Student: Which surface of the target, a cyanobacterial PBS lyase, does this antibody Fv cover?

Target: MNILDRQSDSEKLQHLSDFHPYKPMRPSERLRYLLELRHFLSDWTIACCFHLARQEQWSLTAEQILASLRSPTGFVREAVLAYLRVASPRTLRELLPLLRNDPDRLVATQVTQLMAELGLNSQPRRAV

Starting design: VH: QVQLQQSGAELVRPGTSVKISCKASGYTSDDDSFGWVKQRPGHGLEWIGDIYPENGKTNYNEKFKGKATLTADTSSSTAYMQLSSLTSEDSAVYFCATGLLFLDYWGQGTTLTVSS VL: DIQMTQSSSSFSVSLGDRTTITCKASEDVGFFYAWFQQKPGNAPRLLISGANKLRTGVPSRFSGSGSGKDYTLSITSLQTEDVATYYCQQNKSYPYTFGGGTKLEIK

Predicted structure:
């Protein structure tokens, strides 16, 4: 069981580095590198990477974001959306409508709330 | 508005390599990928792969792995595709295109003719 | 791989008529699909992106819809400039795939 949400930032990053200690890297670089290996990671670990990046305000690449937004697992998609809300409003605006009818109820609720916050309502505009 | 300008037509012999360029202008976002598409008569459009210049990550259609090599130079806003070990099956028009997830902007295409 | 199948390779349609081009995916791709228009000698042009979003500069007579594995492009008042080949594409998962294309001709 991953404990990243309960640990200090240094402890969270040390925990992640224990999986892939190729060479000395800054914590943000280690997190990005870990996500390059994401198909070997559990969904929970992937979500933790996005939560940590959100908390620390570390940037992730568009490729890493898109790859995880396509996850079949709802809590991974939820973590990506939470990250984007803080880190990349432009990307959020483009991608958020793709998840409007998301089959995961928590994701669907999150999408509805975020679309309202951003003024991206799906309702047709009324004639003025 | 983004414009993509591709390198010119190529006439080459089998067994050689070619490198096609795709230069973006008029847009400054580094988040977008460059995708590459092959078009032959009777085969429609085939997605070859893409590259994210931000981190250099490439994704290839397995059919083109070992055939195509995608690179990018962020300083010049230029993407490249190298095609190796050319055969007549590689004769086609090759397009580059760019966008975050959807291919919003397309180059004019590069015609490659491989003949003996 | 997800296959995208356009069962009709060509149509002949009268000016001003409504026409529908269909695309069937081998699995449900949700909103992760697009429609492209290609005229002879030109690159493809993105018409409809995910969530059936009409792209900037595309006439409002074009629209997209989808249900289950079936996706459609509709043109409600066919114009001469709509003569082209139309491709669907999925971008839900790699490799991205295109349909075989549907050529639209005017009688």
């Amino acid at each position: 069981m991953n404990i990243l949400d309960r640990q200090s930032d240094s402890e969270k990053l040390q925990h992640l580095s224990d999986f892939h200690p190729y060479k000395p890297m800054r914590p943000s670089e280690r997190l990005r590198y870990l996500l390059e290996l994401r198909h070997f990671l559990s969904d929970w670990t992937i979500a933790c990477c996005f939560h940590l990046a959100r908390q620390e305000q570390w940037s992730l690449t568009a490729e890493q974001i898109l790859a995880s937004l396509r996850s079949p697992t709802g809590f991974v998609r939820e973590a990506v959306l939470a990250y984007l809300r803080v880190a990349s409003p432009r990307t959020l605006r483009e991608l958020l409508p793709l998840l409007r009818n998301d089959p995961d109820r928590l994701v669907a609720t999150q999408v509805t709330q975020l679309m309202a916050e951003l003024g991206l309502n799906s309702q047709p505009r009324r004639a003025v | 508005q983004v414009q993509l300008q591709q390198s010119g037509a190529e006439l080459v012999r089998p067994g050689t390599s070619v490198k096609i360029s795709c230069k973006a202008s008029g847009y400054t976002s580094d988040d977008d990928s460059f995708g590459w598409v092959k078009q032959r008569p009777g085969h429609g459009l085939e997605w070859i792969g893409d590259i994210y210049p931000e981190n250099g990550k490439t994704n290839y259609n397995e059919k083109f792995k070992g055939k195509a090599t995608l690179t990018a130079d962020t300083s010049s806003s230029t993407a490249y595709m190298q095609l190796s070990s050319l055969t007549s099956e590689d004769s086609a028009v090759y397009f580059c295109a760019t966008g975050l997830l959807f291919l919003d902007y397309w180059g004019q295409g590069t015609t490659l003719t491989v003949s003996s | 791989d997800i296959q995208m199948t356009q069962s009709s390779s060509s149509f002949s349609v009268s000016l001003g008529d409504r026409t529908t081009i269909t695309c069937k995916a081998s699995e449900d791709v949700g909103f992760f699909y697009a429609w492209f228009q290609q005229k002879p000698g030109n690159a493809p042009r993105l018409l409809i992106s995910g969530a059936n979003k009409l792209r900037t500069g595309v006439p409002s007579r074009f629209s997209g819809s989808g249900s289950g594995k079936d996706y459609t492009l509709s043109i409600t008042s066919l114009q001469t400039e709509d003569v082209a080949t139309y491709y669907c594409q999925q971008n839900k998962s790699y490799p991205y795939t295109f349909g075989g294309g549907t050529k639209l001709e005017i009688k």

Tutor: A mostly helical patch, where L66, L95 and L98 lie among charged residues such as E63, R70, R90 and E94. Numbering is sequential along each chain, and residues without a VH or VL label are the target's. All structures and outcomes here are computed, not measured.

Student: What does VH K57G/N59R do? In CDR-H2, VH K57 rests against E63, while VH N59 has no lasting contact.

Tutor: The mutant ranks far lower than the starting design. It has no reliable pose, so new contacts are unknown. Glycine may cost a useful positive charge beside E63.

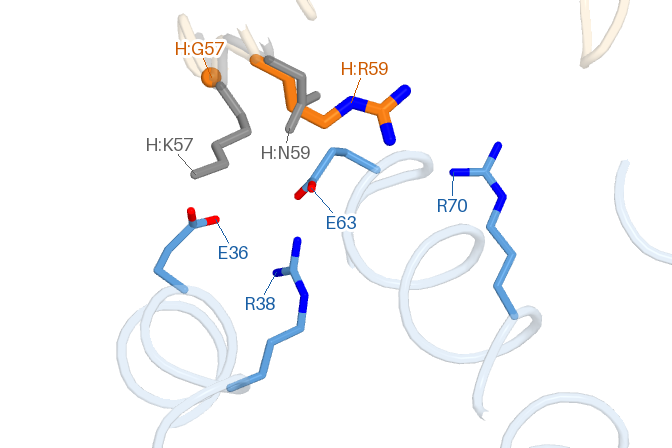
VH K57G/N59R overlaid on the earlier pose near E63 and R70, with old side chains gray, new ones orange and target residues blue. Throughout, dashed lines are the polar contacts of just the one model drawn; a bond that most other predictions lack is treated as absent in the text.

Student: And VH Y52H/L100I? VH Y52 covers A62, E63 and L66; VH L100, in CDR-H3, meets T91, E94 and L95.

Tutor: Predicted binding is sharply reduced, and the pose is uncertain. Histidine offers a smaller ring and isoleucine branches nearer the backbone, so either could loosen the packing.

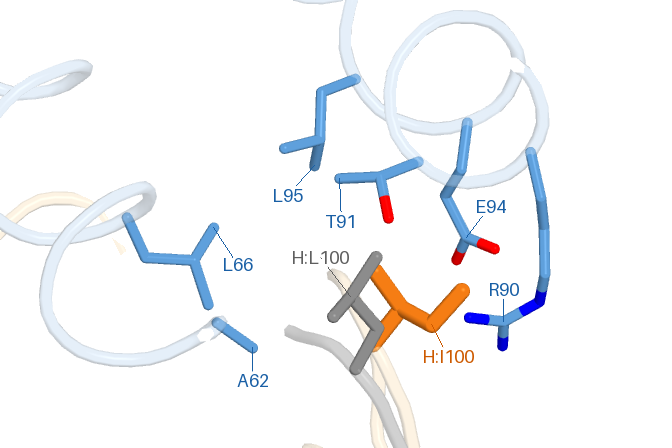
VH L100I overlaid on the earlier pose, near T91, E94 and L95.

Student: Suppose VH L100I comes with VL A51L, whose CDR-L2 alanine touches P97?

Tutor: That underperforms badly in silico, without a dependable pose. The shared isoleucine is a suspect, but leucine might also crowd P97.

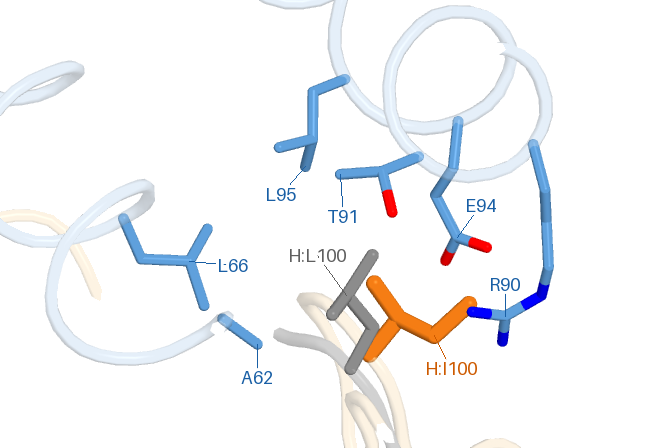
VH L100I overlaid on the earlier pose, near L66, T91 and L95.

Student: What about VL F32M/Y94F? VL F32, in CDR-L1, lies against L98 and L99; VL Y94 only grazes R70.

Tutor: It is predicted to bind much worse and cannot be placed reliably. Flexible methionine may cover those leucines less well than a flat ring.

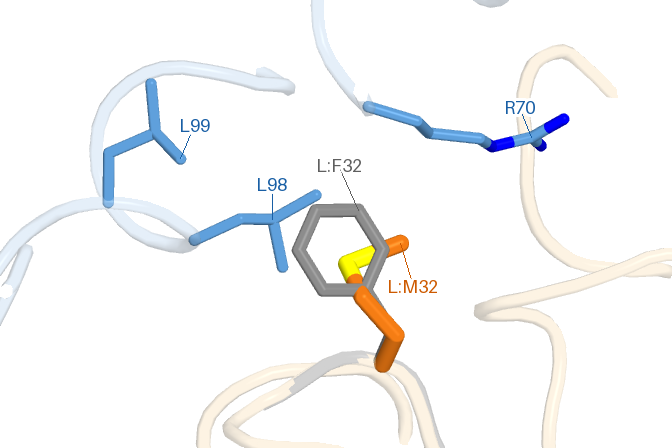
VL F32M overlaid on the earlier pose, near L98 and L99.

Student: How about VH N55H with VL N91D? VH N55 hydrogen-bonds to E36 and T61, and VL N91 brushes R70.

Tutor: The modelled interface deteriorates severely, leaving no clear pose. Histidine may not reproduce the amide's hydrogen-bond geometry, though the new aspartate could also matter.

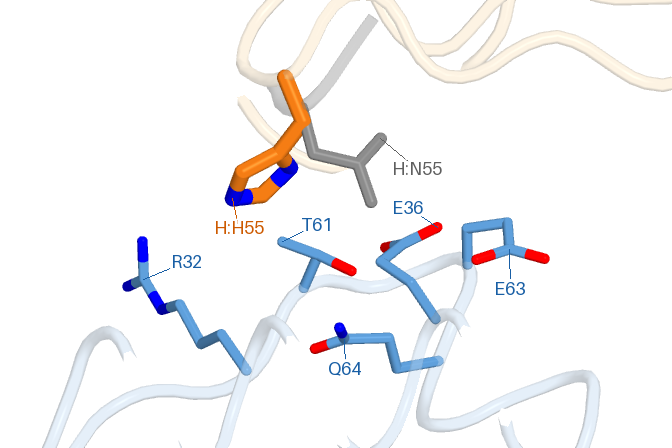
VH N55H overlaid on the earlier pose, near E36 and T61.

Student: And VH Y27W/E54N? VH Y27 has no regular target contact; VH E54 leans on T61 and hydrogen-bonds to the A62 backbone.

Tutor: This ranks far lower, with its placement unresolved. Shorter, neutral asparagine may miss that backbone, or tryptophan may disturb CDR-H1.

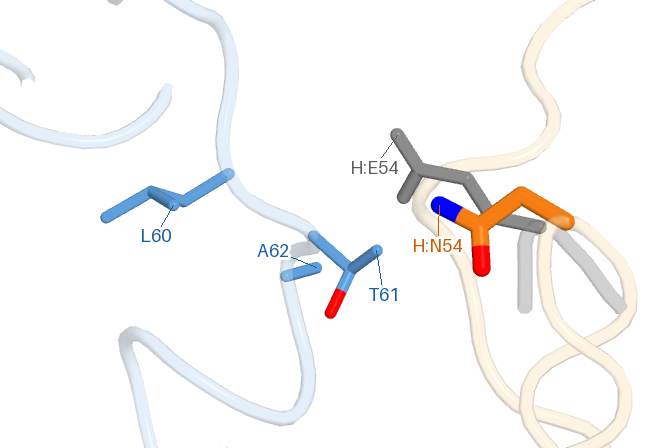
VH E54N overlaid on the earlier pose, near T61 and A62.

Student: What of VL F32R/Y96A? VL F32 contacts the two leucines, and VL Y96, in CDR-L3, packs against R70 and hydrogen-bonds to it.

Tutor: Predicted binding is greatly reduced, and no convincing pose emerges. Arginine probably suits the leucines poorly, and alanine has neither ring nor hydroxyl for R70.

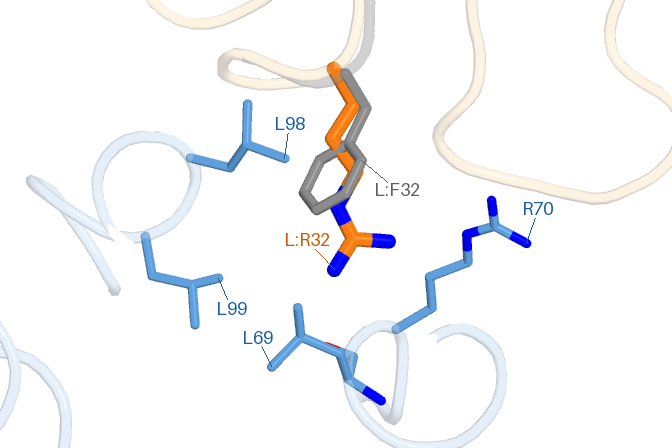
VL F32R overlaid on the earlier pose, near R70 and L98.

Student: Take VH D31A with VL A51Y. The old residues touch A62 and P97, respectively.

Tutor: The pair underperforms heavily in silico, its pose undetermined. Like leucine earlier, tyrosine may be too bulky beside P97, but neither mutation is isolated.

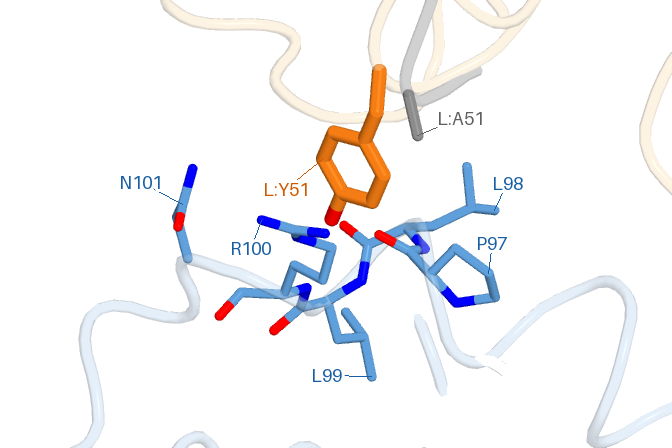
VL A51Y overlaid on the earlier pose, near P97 and L98.

Student: How does VH K57H/L100R fare, replacing the lysine by E63 and the leucine by T91, E94 and L95?

Tutor: It is predicted to bind far worse, with no trustworthy pose. Arginine could in principle pair with E94, but this spot may need leucine's nonpolar shape. Histidine also lacks lysine's reach and dependable charge.

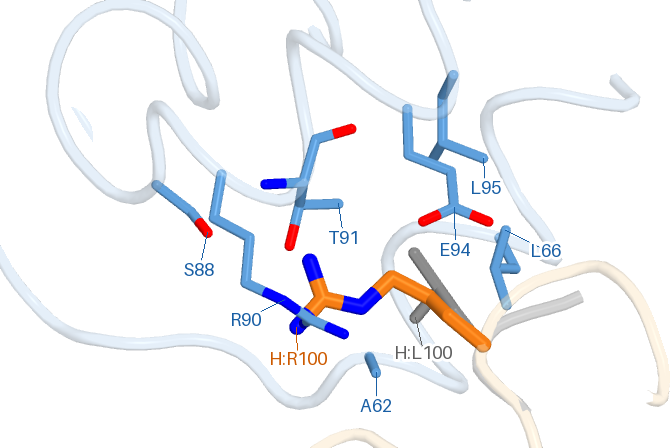
VH L100R overlaid on the earlier pose, near T91, E94 and L95.

Student: And VH N55R/F102L? VH N55 bonds to E36 and T61, while VH F102 sits against L98.

Tutor: The modelled interface deteriorates greatly, and the pose is unsettled. Arginine may be too long for the asparagine's niche despite nearby acids, and leucine may cover L98 less fully.

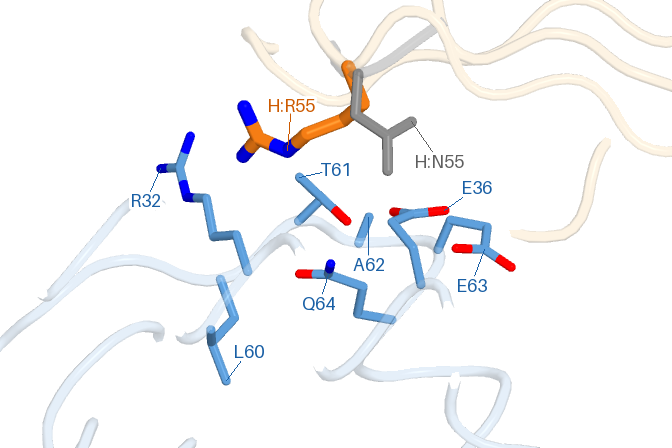
VH N55R overlaid on the earlier pose, near E36, T61 and E63.

Student: What about VH D32L/Y52D? VH D32 forms a salt bridge with R90, and VH Y52 spans A62, E63 and L66.

Tutor: It ranks much lower and lacks a credible pose. Leucine cannot form that bridge, and aspartate would put negative charge near E63, so both are plausible causes.

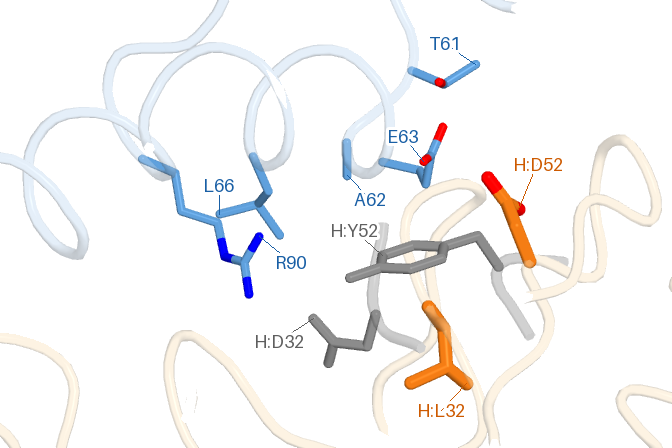
VH D32L/Y52D overlaid on the earlier pose, near E63, L66 and R90.

Student: And VH D32W/E54L, at the partners of R90 and the A62 backbone?

Tutor: Predicted binding is steeply reduced, with no firm pose. Two acids become hydrophobic, presumably forfeiting both polar links.

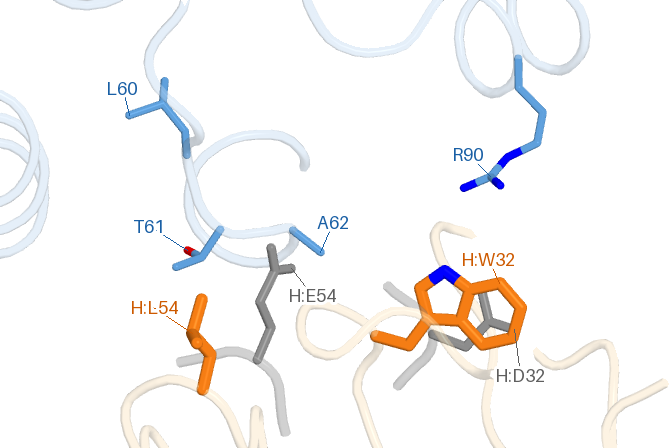
VH D32W/E54L near T61, A62 and R90.

Student: What does VH N59D with VL Y94M do? VH N59 has no consistent contact, and VL Y94 just skims R70.

Tutor: It falls far below the starting design in the ranking, with no reliable pose. The original contacts do not explain why.

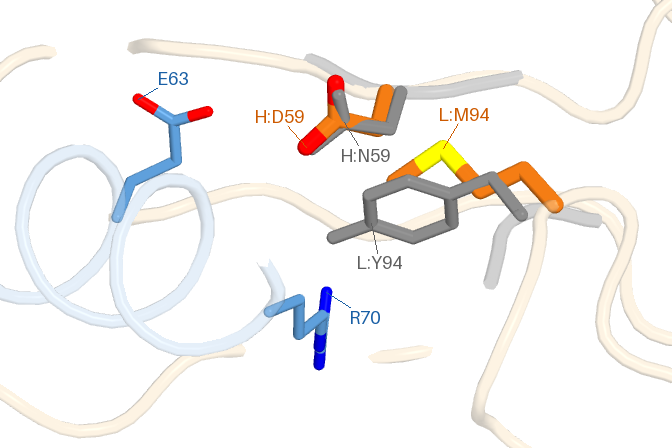
VH N59D and VL Y94M overlaid on the earlier pose, near E63 and R70.

Student: How about VH Y52W with VL F31Y? VH Y52 lies over A62, E63 and L66, and VL F31 over L98 and N101.

Tutor: This outperforms the starting design in silico and becomes the best design so far. VH W52 keeps the same partners, while VL Y31 meets L98 and R100. Hydrogen bonds also appear from VH N55 to E63 and from the VL N91 backbone to R70. Tryptophan may supply broad coverage that histidine and aspartate cannot, and tyrosine's hydroxyl may suit the polar loop, but the credit cannot be divided.

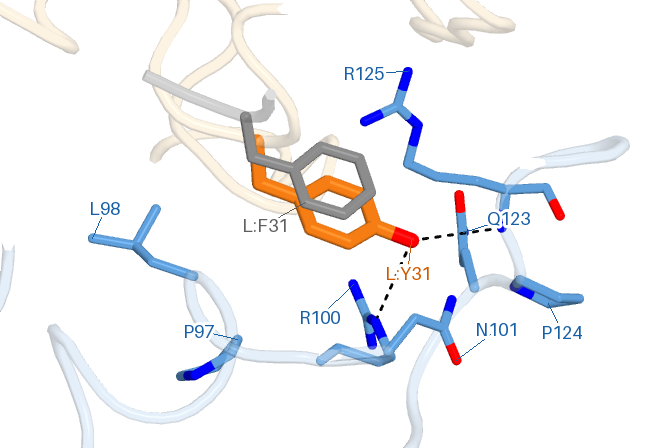
VL F31Y near L98, R100 and N101.

Student: On that design, what does VL N52D/K53R do? In CDR-L2, VL N52 has no stable contact and VL K53 hardly reaches E94.

Tutor: Predicted binding is greatly improved, making this the best design so far. VL D52 forms a salt bridge with R100. VL R53 packs against P97 and L120 and hydrogen-bonds to the L120 backbone. The VL G50 backbone also bonds to R100 and VL F32 reaches L69, while VL A51 leaves P97. Together, the new anchors probably outweigh the repulsion between VL R53 and nearby R100.

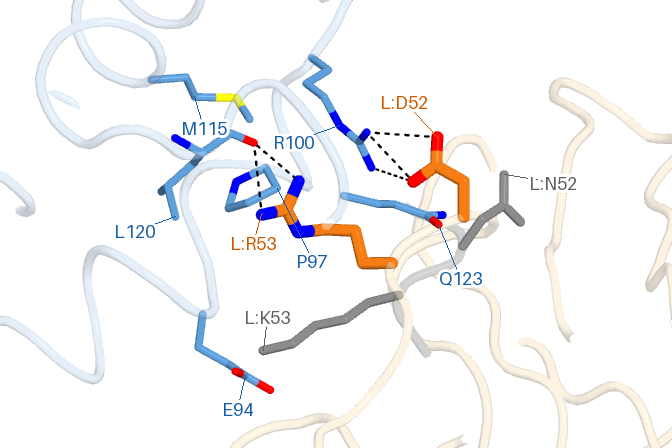
VL N52D/K53R near P97, R100 and L120.

Student: With those kept, what about VL F32W/N91V? VL F32 now touches L69, R70 and L98; VL N91 has only marginal contact with R70.

Tutor: Predicted binding is essentially unchanged, so neither mutation is kept. VL W32 retains R70 and L98 and hydrogen-bonds to the L98 backbone, but loses L69. VL V91 bonds to R70 through its backbone, and VH L101 gains L95. Gains and losses may cancel, and an aromatic ring seems tolerated where methionine and arginine may not be.

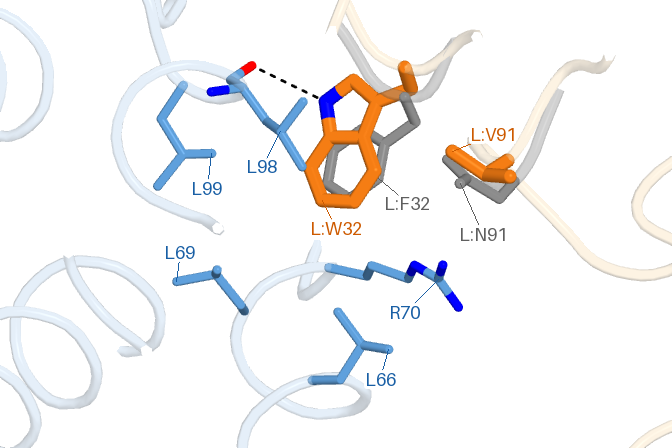
VL F32W/N91V near L69, R70 and L98.

Student: Which design is best overall?

Tutor: The one carrying VH Y52W and VL F31Y/N52D/K53R. It ranks far higher than the starting design, and its interface is predicted with confidence.

Final design: VH: QVQLQQSGAELVRPGTSVKISCKASGYTSDDDSFGWVKQRPGHGLEWIGDIWPENGKTNYNEKFKGKATLTADTSSSTAYMQLSSLTSEDSAVYFCATGLLFLDYWGQGTTLTVSS VL: DIQMTQSSSSFSVSLGDRTTITCKASEDVGYFYAWFQQKPGNAPRLLISGADRLRTGVPSRFSGSGSGKDYTLSITSLQTEDVATYYCQQNKSYPYTFGGGTKLEIK

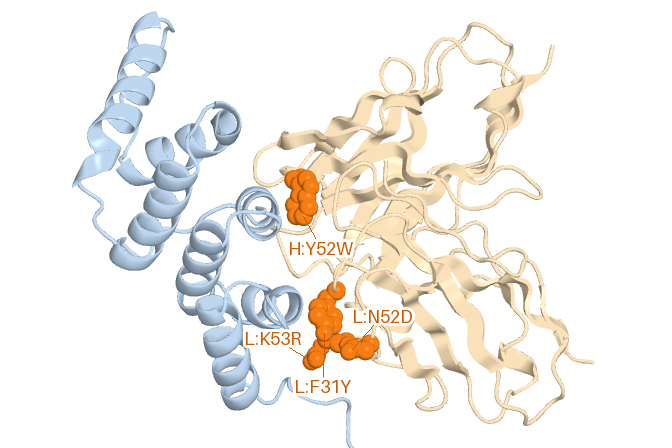
The whole final complex, with the target pale blue, the binder pale orange and changed side chains as orange spheres.

Student: So what does this target want from a binder?

Tutor: The predictions favor a hydrophobic center: a large aromatic at VH 52 over A62 and L66, leucines at VH 100 and 101 against L95 and L66, and aromatics at VH 102, VL 31 and VL 32 around L98.

Around it, they favor matched polar partners: VH D32 for R90, VH E54 for the A62 backbone, VH N55 for E36, T61 and E63, VH K57 beside E63, VL Y96 for R70 and VL R55 for E94. The largest predicted gain comes from VL D52 and VL R53 together, engaging R100, P97 and L120.

They argue against shrinking the rings, putting charge in the center, making the polar anchors hydrophobic or adding bulk at VL 51. Because every mutant changes two residues, each single-position preference remains an inference.